# Substitutions in a minibinder against a Methylomarinovum PqqD family protein

The target was a PqqD family protein from Methylomarinovum.

Target sequence: MNRQQRYHIPDYVLFQQLENETVLLNLEDGYYYGLDDLGTRIWQMLKQGDSLGECLEWILENYEVSPEQAEKDLEALIRHMTEKGLIEPAGS

Starting minibinder: QSEEEKIEKRWELLAKIIKKHLIKKEKLSEEQANKVLEEIKKAFYESKGKRFKFDLKKMVEEVRKQ

Modelled complex:
């Protein structure tokens, strides 16, 4: 995992908090995704320019998980968001 | 409480954010935005609020011609 990697949110991705969930809507393909509390927080951190390392530190400070499990979960979340066009790697 | 009520609430909130986008970024009139929303609404309810597919740029182009 590249802990220095940052991401940006494409213009066509909308974010809205619905009652008990947060939703990302990709306006280009019409797909939307619900995020739980963790996913919402990570997405907000990425949107404001935080690196993967900063996201990992926040998870470890706020959840009772091993560092190995936290890294696996974060990597899976980032991979899924990237594959769905919800985030893009920031340039070097 | 029911699945149908949850789907309606999701549509109401999604429609708000989509309508704001259409008016502010695509520069549509409210009437034009409502026409685009009707098309997206059909796709949303056909998918029961899950993943659905639409071509926003094409829809916007069509209402601009009218």
């Amino acid at each position: 995992m590249n802990r220095q990697q940052r991401y940006h949110i494409p213009d066509y991705v909308l974010f809205q908090q619905l009652e008990n969930e947060t939703v990302l809507l990709n306006l280009e393909d019409g797909y939307y995704y619900g995020l739980d509390d963790l996913g919402t927080r990570i997405w907000q951190m990425l949107k404001q320019g935080d690196s993967l390392g900063e996201c990992l530190e926040w998870i470890l400070e706020n959840y009772e998980v091993s560092p190995e499990q936290a890294e696996k979960d974060l990597e899976a979340l980032i991979r899924h968001m990237t594959e769905k066009g919800l985030i893009e790697p920031a340039g070097s | 409480q029911s699945e149908e009520e949850k789907i309606e609430k999701r549509w109401e909130l999604l429609a708000k954010i989509i309508k704001k986008h259409l008016i502010k970024k695509e520069k549509l009139s409210e009437e034009q935005a409502n026409k685009v929303l009707e098309e997206i609404k059909k796709a949303f309810y056909e998918s029961k609020g899950k993943r659905f597919k639409f071509d926003l740029k094409k829809m916007v182009e069509e209402v601009r011609k009218q």

All structures and effects on binding were computed by a structure prediction model, and none was measured.

## Step 1: p.Leu14Ile

With p.Leu14Ile in the binder's first helix, the design ranked worse than the starting sequence, which remained the baseline. The leucine had only grazed target Val23 and Tyr32, yet the isoleucine variant could not be placed reliably. Isoleucine branches closer to the backbone, which may have suited this helical site less well.

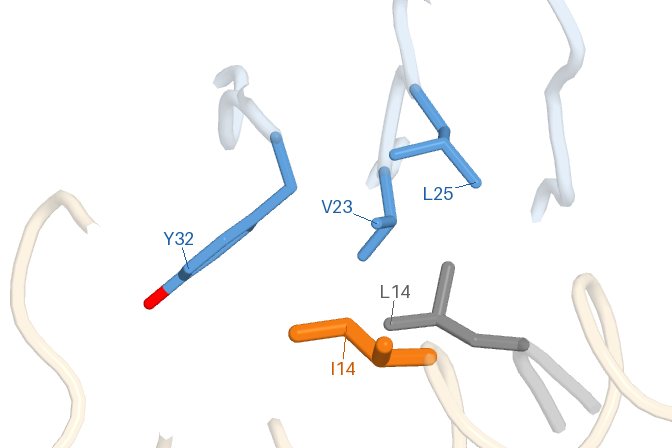
The p.Leu14Ile site, with the old side chain in gray, the new one in orange, and target Val23, Leu25 and Tyr32 in blue. The close-ups each come from a single predicted structure, whose polar contacts are dashed; the description keeps to bonds found in a majority of the models.

## Step 2: p.Lys50Phe

The modelled interface deteriorated with the loop substitution p.Lys50Phe, which was dropped. Binder Lys50 had made only marginal contact with target Tyr32, and the variant's position was uncertain. A large hydrophobic ring may have been a poor fit for this loop, but the contacts offered no explanation.

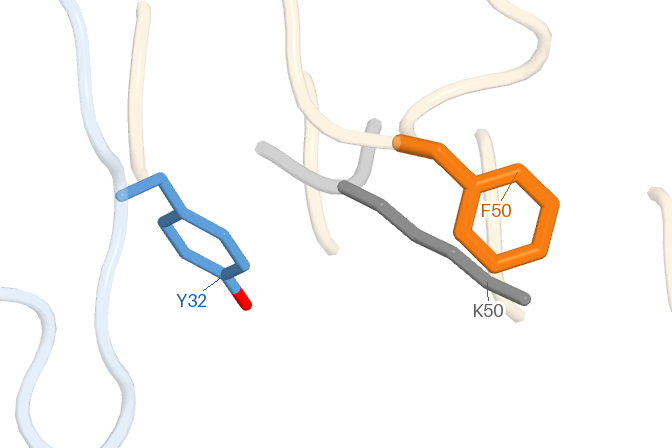
The p.Lys50Phe substitution beside target Tyr32.

## Step 3: p.Phe44Ala

In the second helix, p.Phe44Ala was inferior by the score and was discarded. The phenylalanine had just brushed target Tyr32, and alanine gave no dependable complex. Removing the ring may have left a cavity that unsettled the binder's own packing.

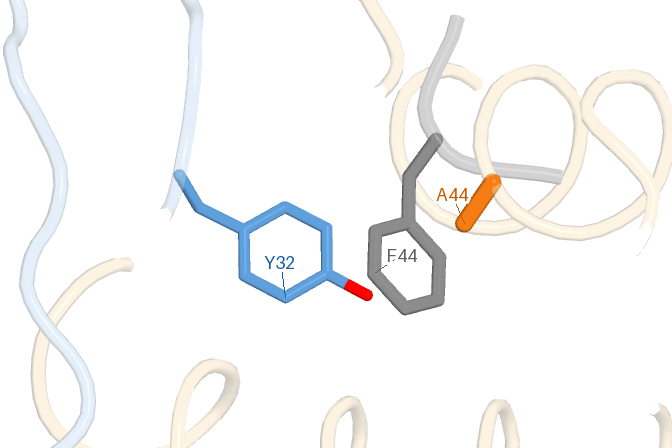
The p.Phe44Ala site with target Tyr32.

## Step 4: p.Leu13Val and p.Arg51Trp

Combining p.Leu13Val in the first helix with p.Arg51Trp in the strand ranked worse, so the baseline stood. Binder Leu13 had rested against target Leu18, while binder Arg51 had sat near the like charge of target Lys84. Tryptophan removed that charge, but the model could not settle on a complex. Either its bulk or valine's shorter reach could have been responsible.

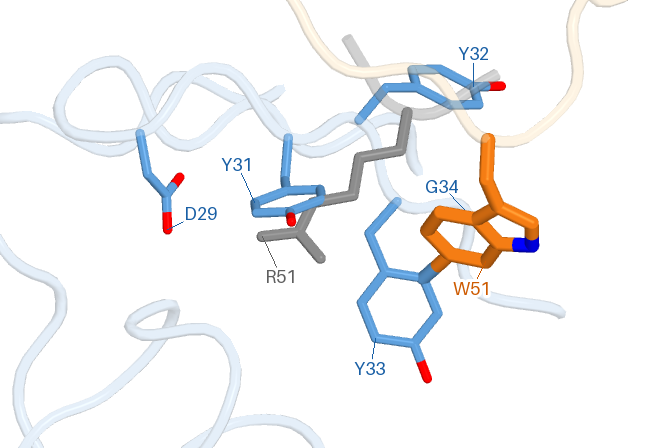
The p.Arg51Trp site with target Asp29, Tyr31, Tyr32, Tyr33 and Gly34.

## Step 5: p.Arg51Glu

With p.Arg51Glu alone, the modelled interface improved greatly, and this design became the baseline. Where arginine had lain near the positive target Lys84, glutamate hydrogen-bonded to target Tyr31 and His80 and nestled against Tyr31 and Tyr33. Elsewhere, binder Arg10 gained contact with target Glu21, Val23 and Gly34, while binder Leu56 lost its contact with target Leu27.

The charge reversal probably both relieved repulsion and supplied an acceptor for nearby hydrogen-bond donors. The tryptophan tried earlier could have done only the first.

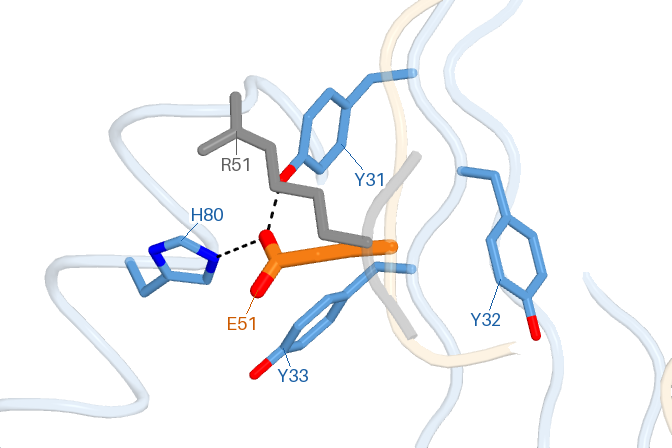
The p.Arg51Glu site, with the old binder laid onto the new pose, among target Tyr31, Tyr32, Tyr33 and His80.

## Step 6: p.Arg10Gln and p.Phe52Tyr

The pairing of p.Arg10Gln in the first helix and p.Phe52Tyr in the strand ranked far worse and was rejected. Binder Arg10 had formed a salt bridge with target Glu21 and a hydrogen bond to the backbone of target Leu35. Binder Phe52 had met target Tyr32 through both side chain and backbone. No reliable arrangement emerged for the variant. The shorter, neutral glutamine could not have kept the salt bridge, although the tyrosine may also have contributed.

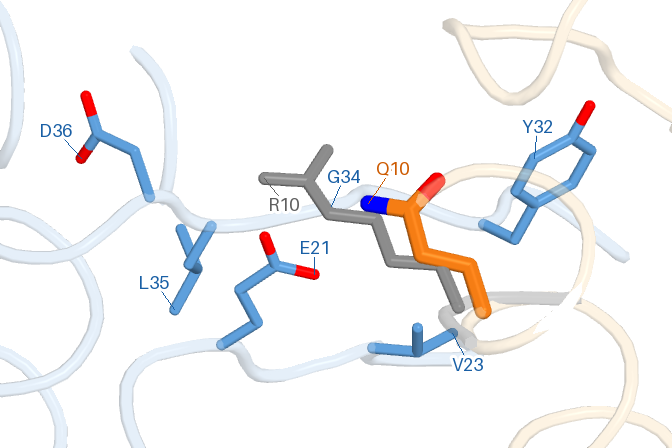
The p.Arg10Gln site with target Glu21, Val23, Tyr32, Gly34, Leu35 and Asp36.

## Step 7: p.Lys50Glu and p.Lys53Gln

Together, p.Lys50Glu in the loop and p.Lys53Gln in the strand were superior by the score, and both joined Glu51 in the baseline. Binder residue 50 kept its backbone hydrogen bond with target Gly34. Binder Gln53, like the lysine, bonded to the backbone of target Asp29 and leaned on target Tyr31, while binder Phe54 lost contact with that tyrosine.

These contacts did not explain the gain. Less positive charge may have suited a segment running near target Lys84, but neither substitution was tested alone.

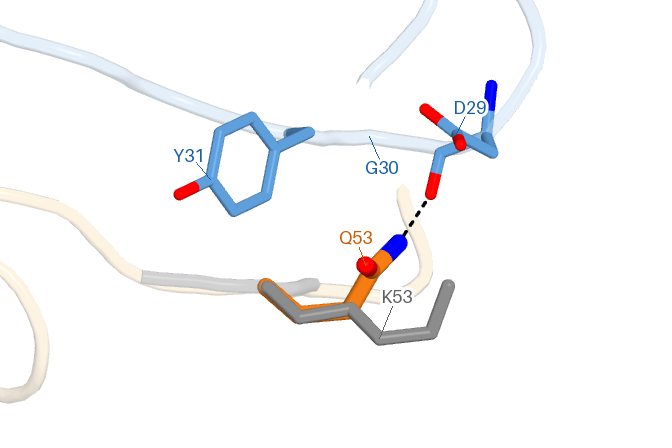
The p.Lys53Gln substitution beside target Asp29, Gly30 and Tyr31.

## Step 8: p.Lys9Leu and p.Ile23Val

Two first-helix substitutions, p.Lys9Leu and p.Ile23Val, left the ranking about level and were not kept. Binder Leu9 retained contact with target Leu18 and Glu21 but gave up the lysine's salt bridge to Glu19, suggesting that this bridge was dispensable. Binder residue 23 had no consistent target contact in either form, and binder Gln53 gained a hydrogen bond to the backbone of target Gly30.

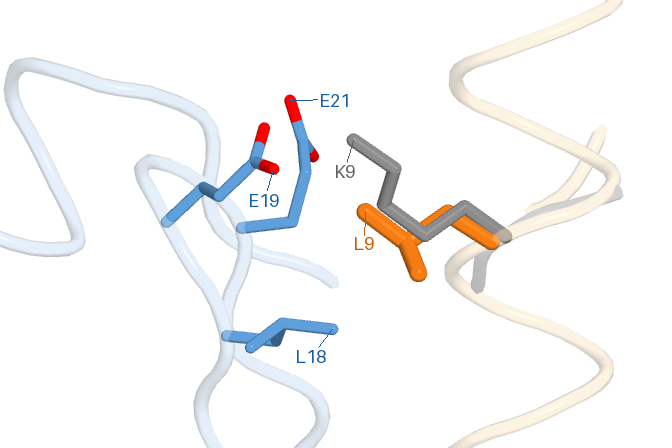
The p.Lys9Leu site with target Leu18, Glu19 and Glu21.

## Step 9: p.Lys6Tyr and p.Phe52Tyr

When p.Lys6Tyr in the first helix accompanied p.Phe52Tyr, the modelled interface deteriorated sharply, and both were discarded. Binder Tyr6 still touched target Glu21, and binder Tyr52 preserved both interactions with target Tyr32. However, the backbone hydrogen bond between binder Glu50 and target Gly34 disappeared. Both designs carrying Tyr52 had fared far worse, hinting that its hydroxyl was poorly accommodated, though each had a second substitution.

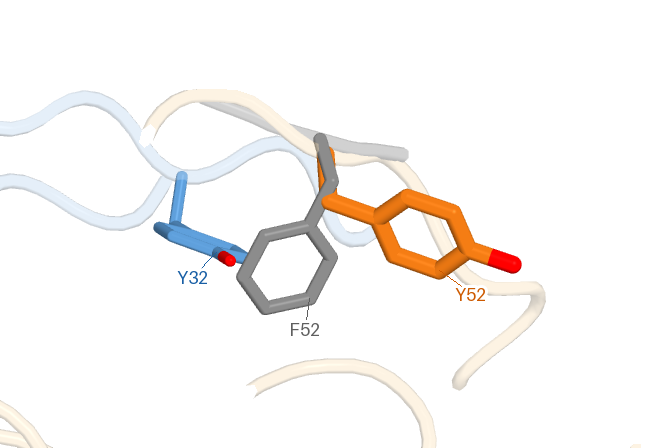
The p.Phe52Tyr substitution next to target Tyr32.

## Step 10: p.Leu14Phe and p.Phe52Glu

The design with p.Leu14Phe and p.Phe52Glu was far inferior by the score and was set aside. In the baseline, binder Leu14 lay against target Leu25 and Tyr32, and binder Phe52 met the same tyrosine. The variant could not be positioned with confidence. Crowding by the larger ring, a charge placed in a hydrophobic cluster, or both could have been the cause.

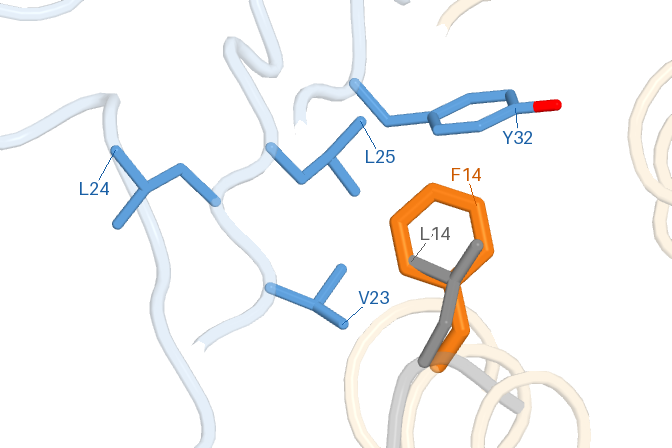
The p.Leu14Phe site with target Val23, Leu24, Leu25 and Tyr32.

## Step 11: p.Lys6Arg and p.Lys9Leu

Introducing p.Lys6Arg with p.Lys9Leu made little difference to the ranking, and the baseline stayed. Binder Arg6 added a salt bridge to target Glu21. Binder Leu9 still touched Glu21 but lost the contact with target Leu18 and the bridge to Glu19. Gain and loss may have cancelled, or neither mattered much.

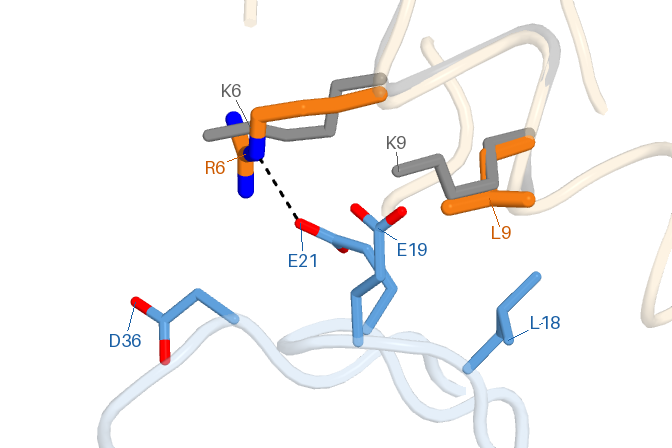
The p.Lys9Leu and p.Lys6Arg sites with target Leu18, Glu19, Glu21 and Asp36.

## Step 12: p.Phe44Ile

On its own, p.Phe44Ile ranked far worse and was dropped. In this baseline, binder Phe44 pressed against target Tyr32, whereas isoleucine yielded no trustworthy complex. Taken with the alanine result, this suggested that hydrophobicity was not enough and that the ring's size or flat shape mattered.

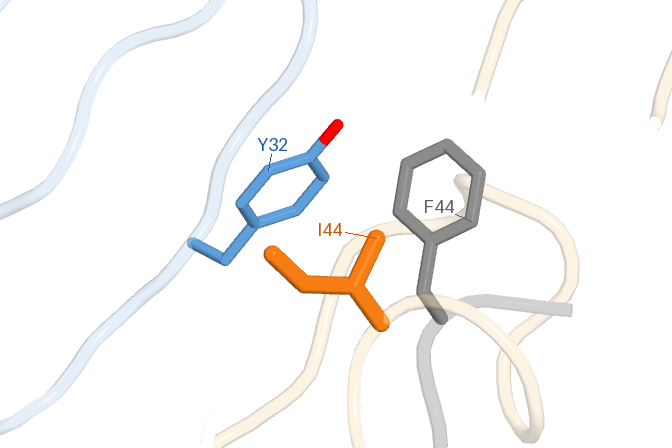
The p.Phe44Ile substitution beside target Tyr32.

## Step 13: p.His21Tyr

After p.His21Tyr in the first helix, the modelled interface was essentially unchanged, and histidine was retained. Both rings rested on target Leu27, so either seemed able to supply that contact.

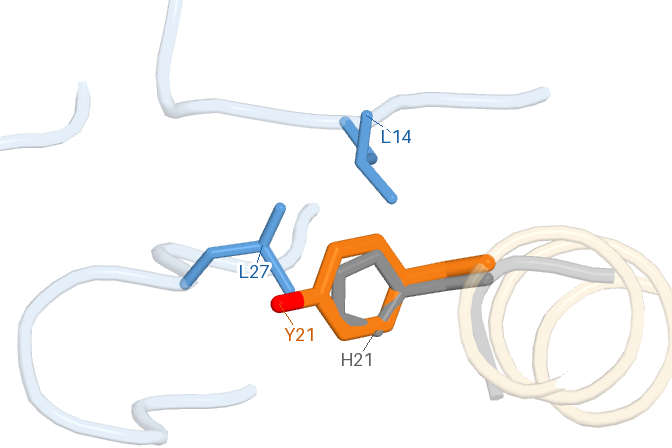
The p.His21Tyr site with target Leu14 and Leu27.

## Step 14: p.Lys6Arg and p.Ala33Val

Pairing p.Lys6Arg with p.Ala33Val in the second helix ranked about the same, and neither was adopted. Binder Arg6 touched target Glu21 as lysine had, this time without a salt bridge, and binder Leu13 also reached that glutamate. Neither alanine nor valine at binder position 33 engaged the target consistently.

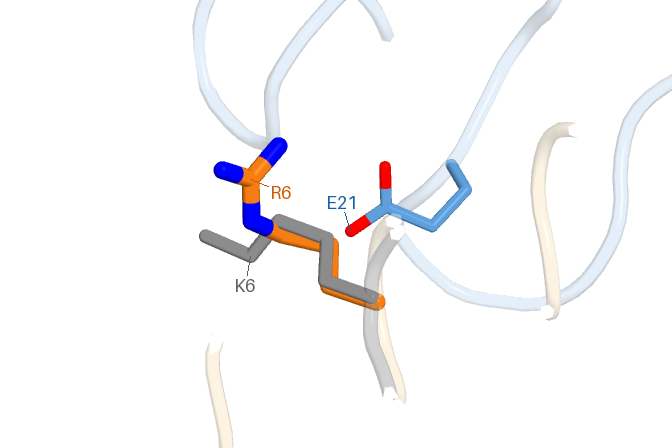
The p.Lys6Arg site with target Glu21.

## Step 15: p.Lys6Arg

Tested alone, p.Lys6Arg was on a par with the baseline and was not carried forward. Arginine simply reproduced the lysine's contact with target Glu21, so the two long, positive side chains appeared interchangeable here.

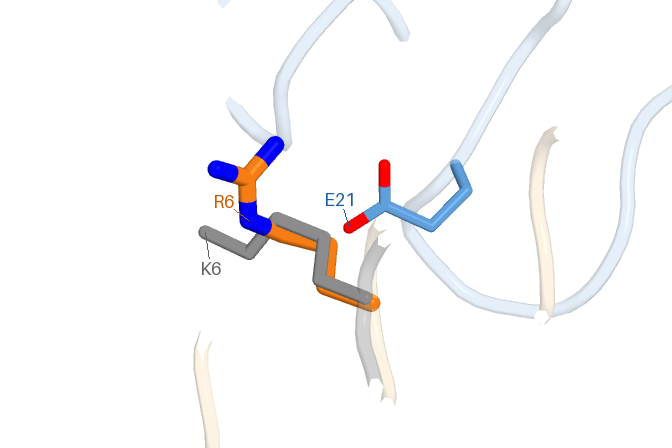
The p.Lys6Arg substitution next to target Glu21.

## Step 16: p.Phe52Ser and p.Gln53Tyr

The strand substitutions p.Phe52Ser and p.Gln53Tyr roughly tied with the baseline, which was kept. Binder Ser52 preserved the backbone hydrogen bond with target Tyr32 but lost the side-chain packing. Binder Tyr53 lay against target Asp29 and Tyr31, exchanging the hydrogen bond to Asp29's backbone for one to target Lys84.

Binder Phe54 shifted its packing from target Leu25 and Gly30 to Tyr32, and binder His21 gained contact with target Leu14. These changes may have compensated for the missing ring.

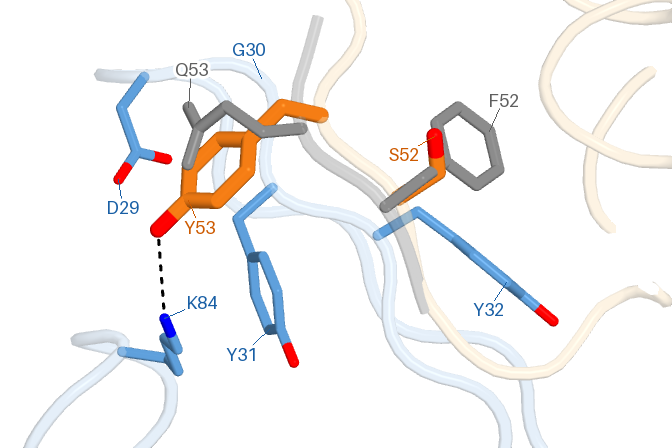
The p.Gln53Tyr and p.Phe52Ser sites with target Asp29, Gly30, Tyr31, Tyr32 and Lys84.

## The resulting design

The best design came from step 7 and carried p.Lys50Glu, p.Arg51Glu and p.Lys53Gln. It ranked far better than the start, and its interface was predicted with confidence.

Final minibinder: QSEEEKIEKRWELLAKIIKKHLIKKEKLSEEQANKVLEEIKKAFYESKGEEFQFDLKKMVEEVRKQ

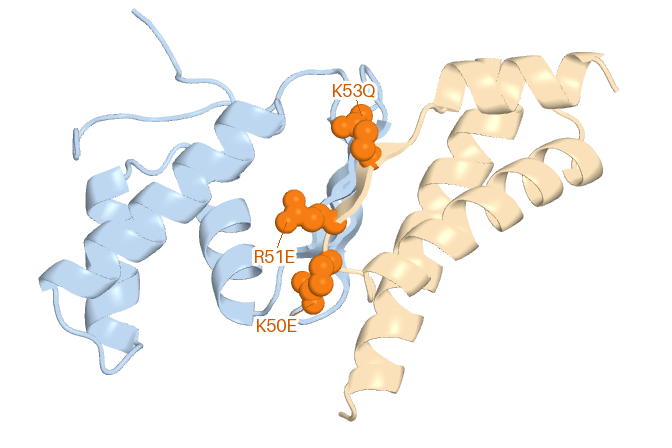
The whole final complex, with the target in pale blue, the binder in pale orange and the side chains that differ from the start as orange spheres.

## What the predictions favored

The predictions favored a binder loop and strand, residues 49 to 54, joined by backbone hydrogen bonds to target Gly30, Tyr32 and Gly34. The clearest preference was for glutamate at binder position 51, facing target Tyr31, Tyr33 and His80. Binder Glu50 and Gln53 were preferred over lysines as a pair.

Around target Leu25 and Tyr32, the favored design placed the hydrophobic binder residues Leu14, Ile18, Phe44, Phe52 and Phe54, with Leu13 and Ile17 extending the packing along the first helix. Binder Arg10 supplied a long, positive side chain for target Glu21 and the Leu35 backbone. Binder positions 6, 9 and 21 were more permissive, accepting arginine, leucine and tyrosine respectively.

In the binder, the predictions argued against isoleucine at 14, alanine or isoleucine at 44, and phenylalanine at 50. On the evidence of paired substitutions only, they also cautioned against glutamine at 10, phenylalanine at 14, and tyrosine or glutamate at 52, although serine at 52 was tolerated alongside Tyr53.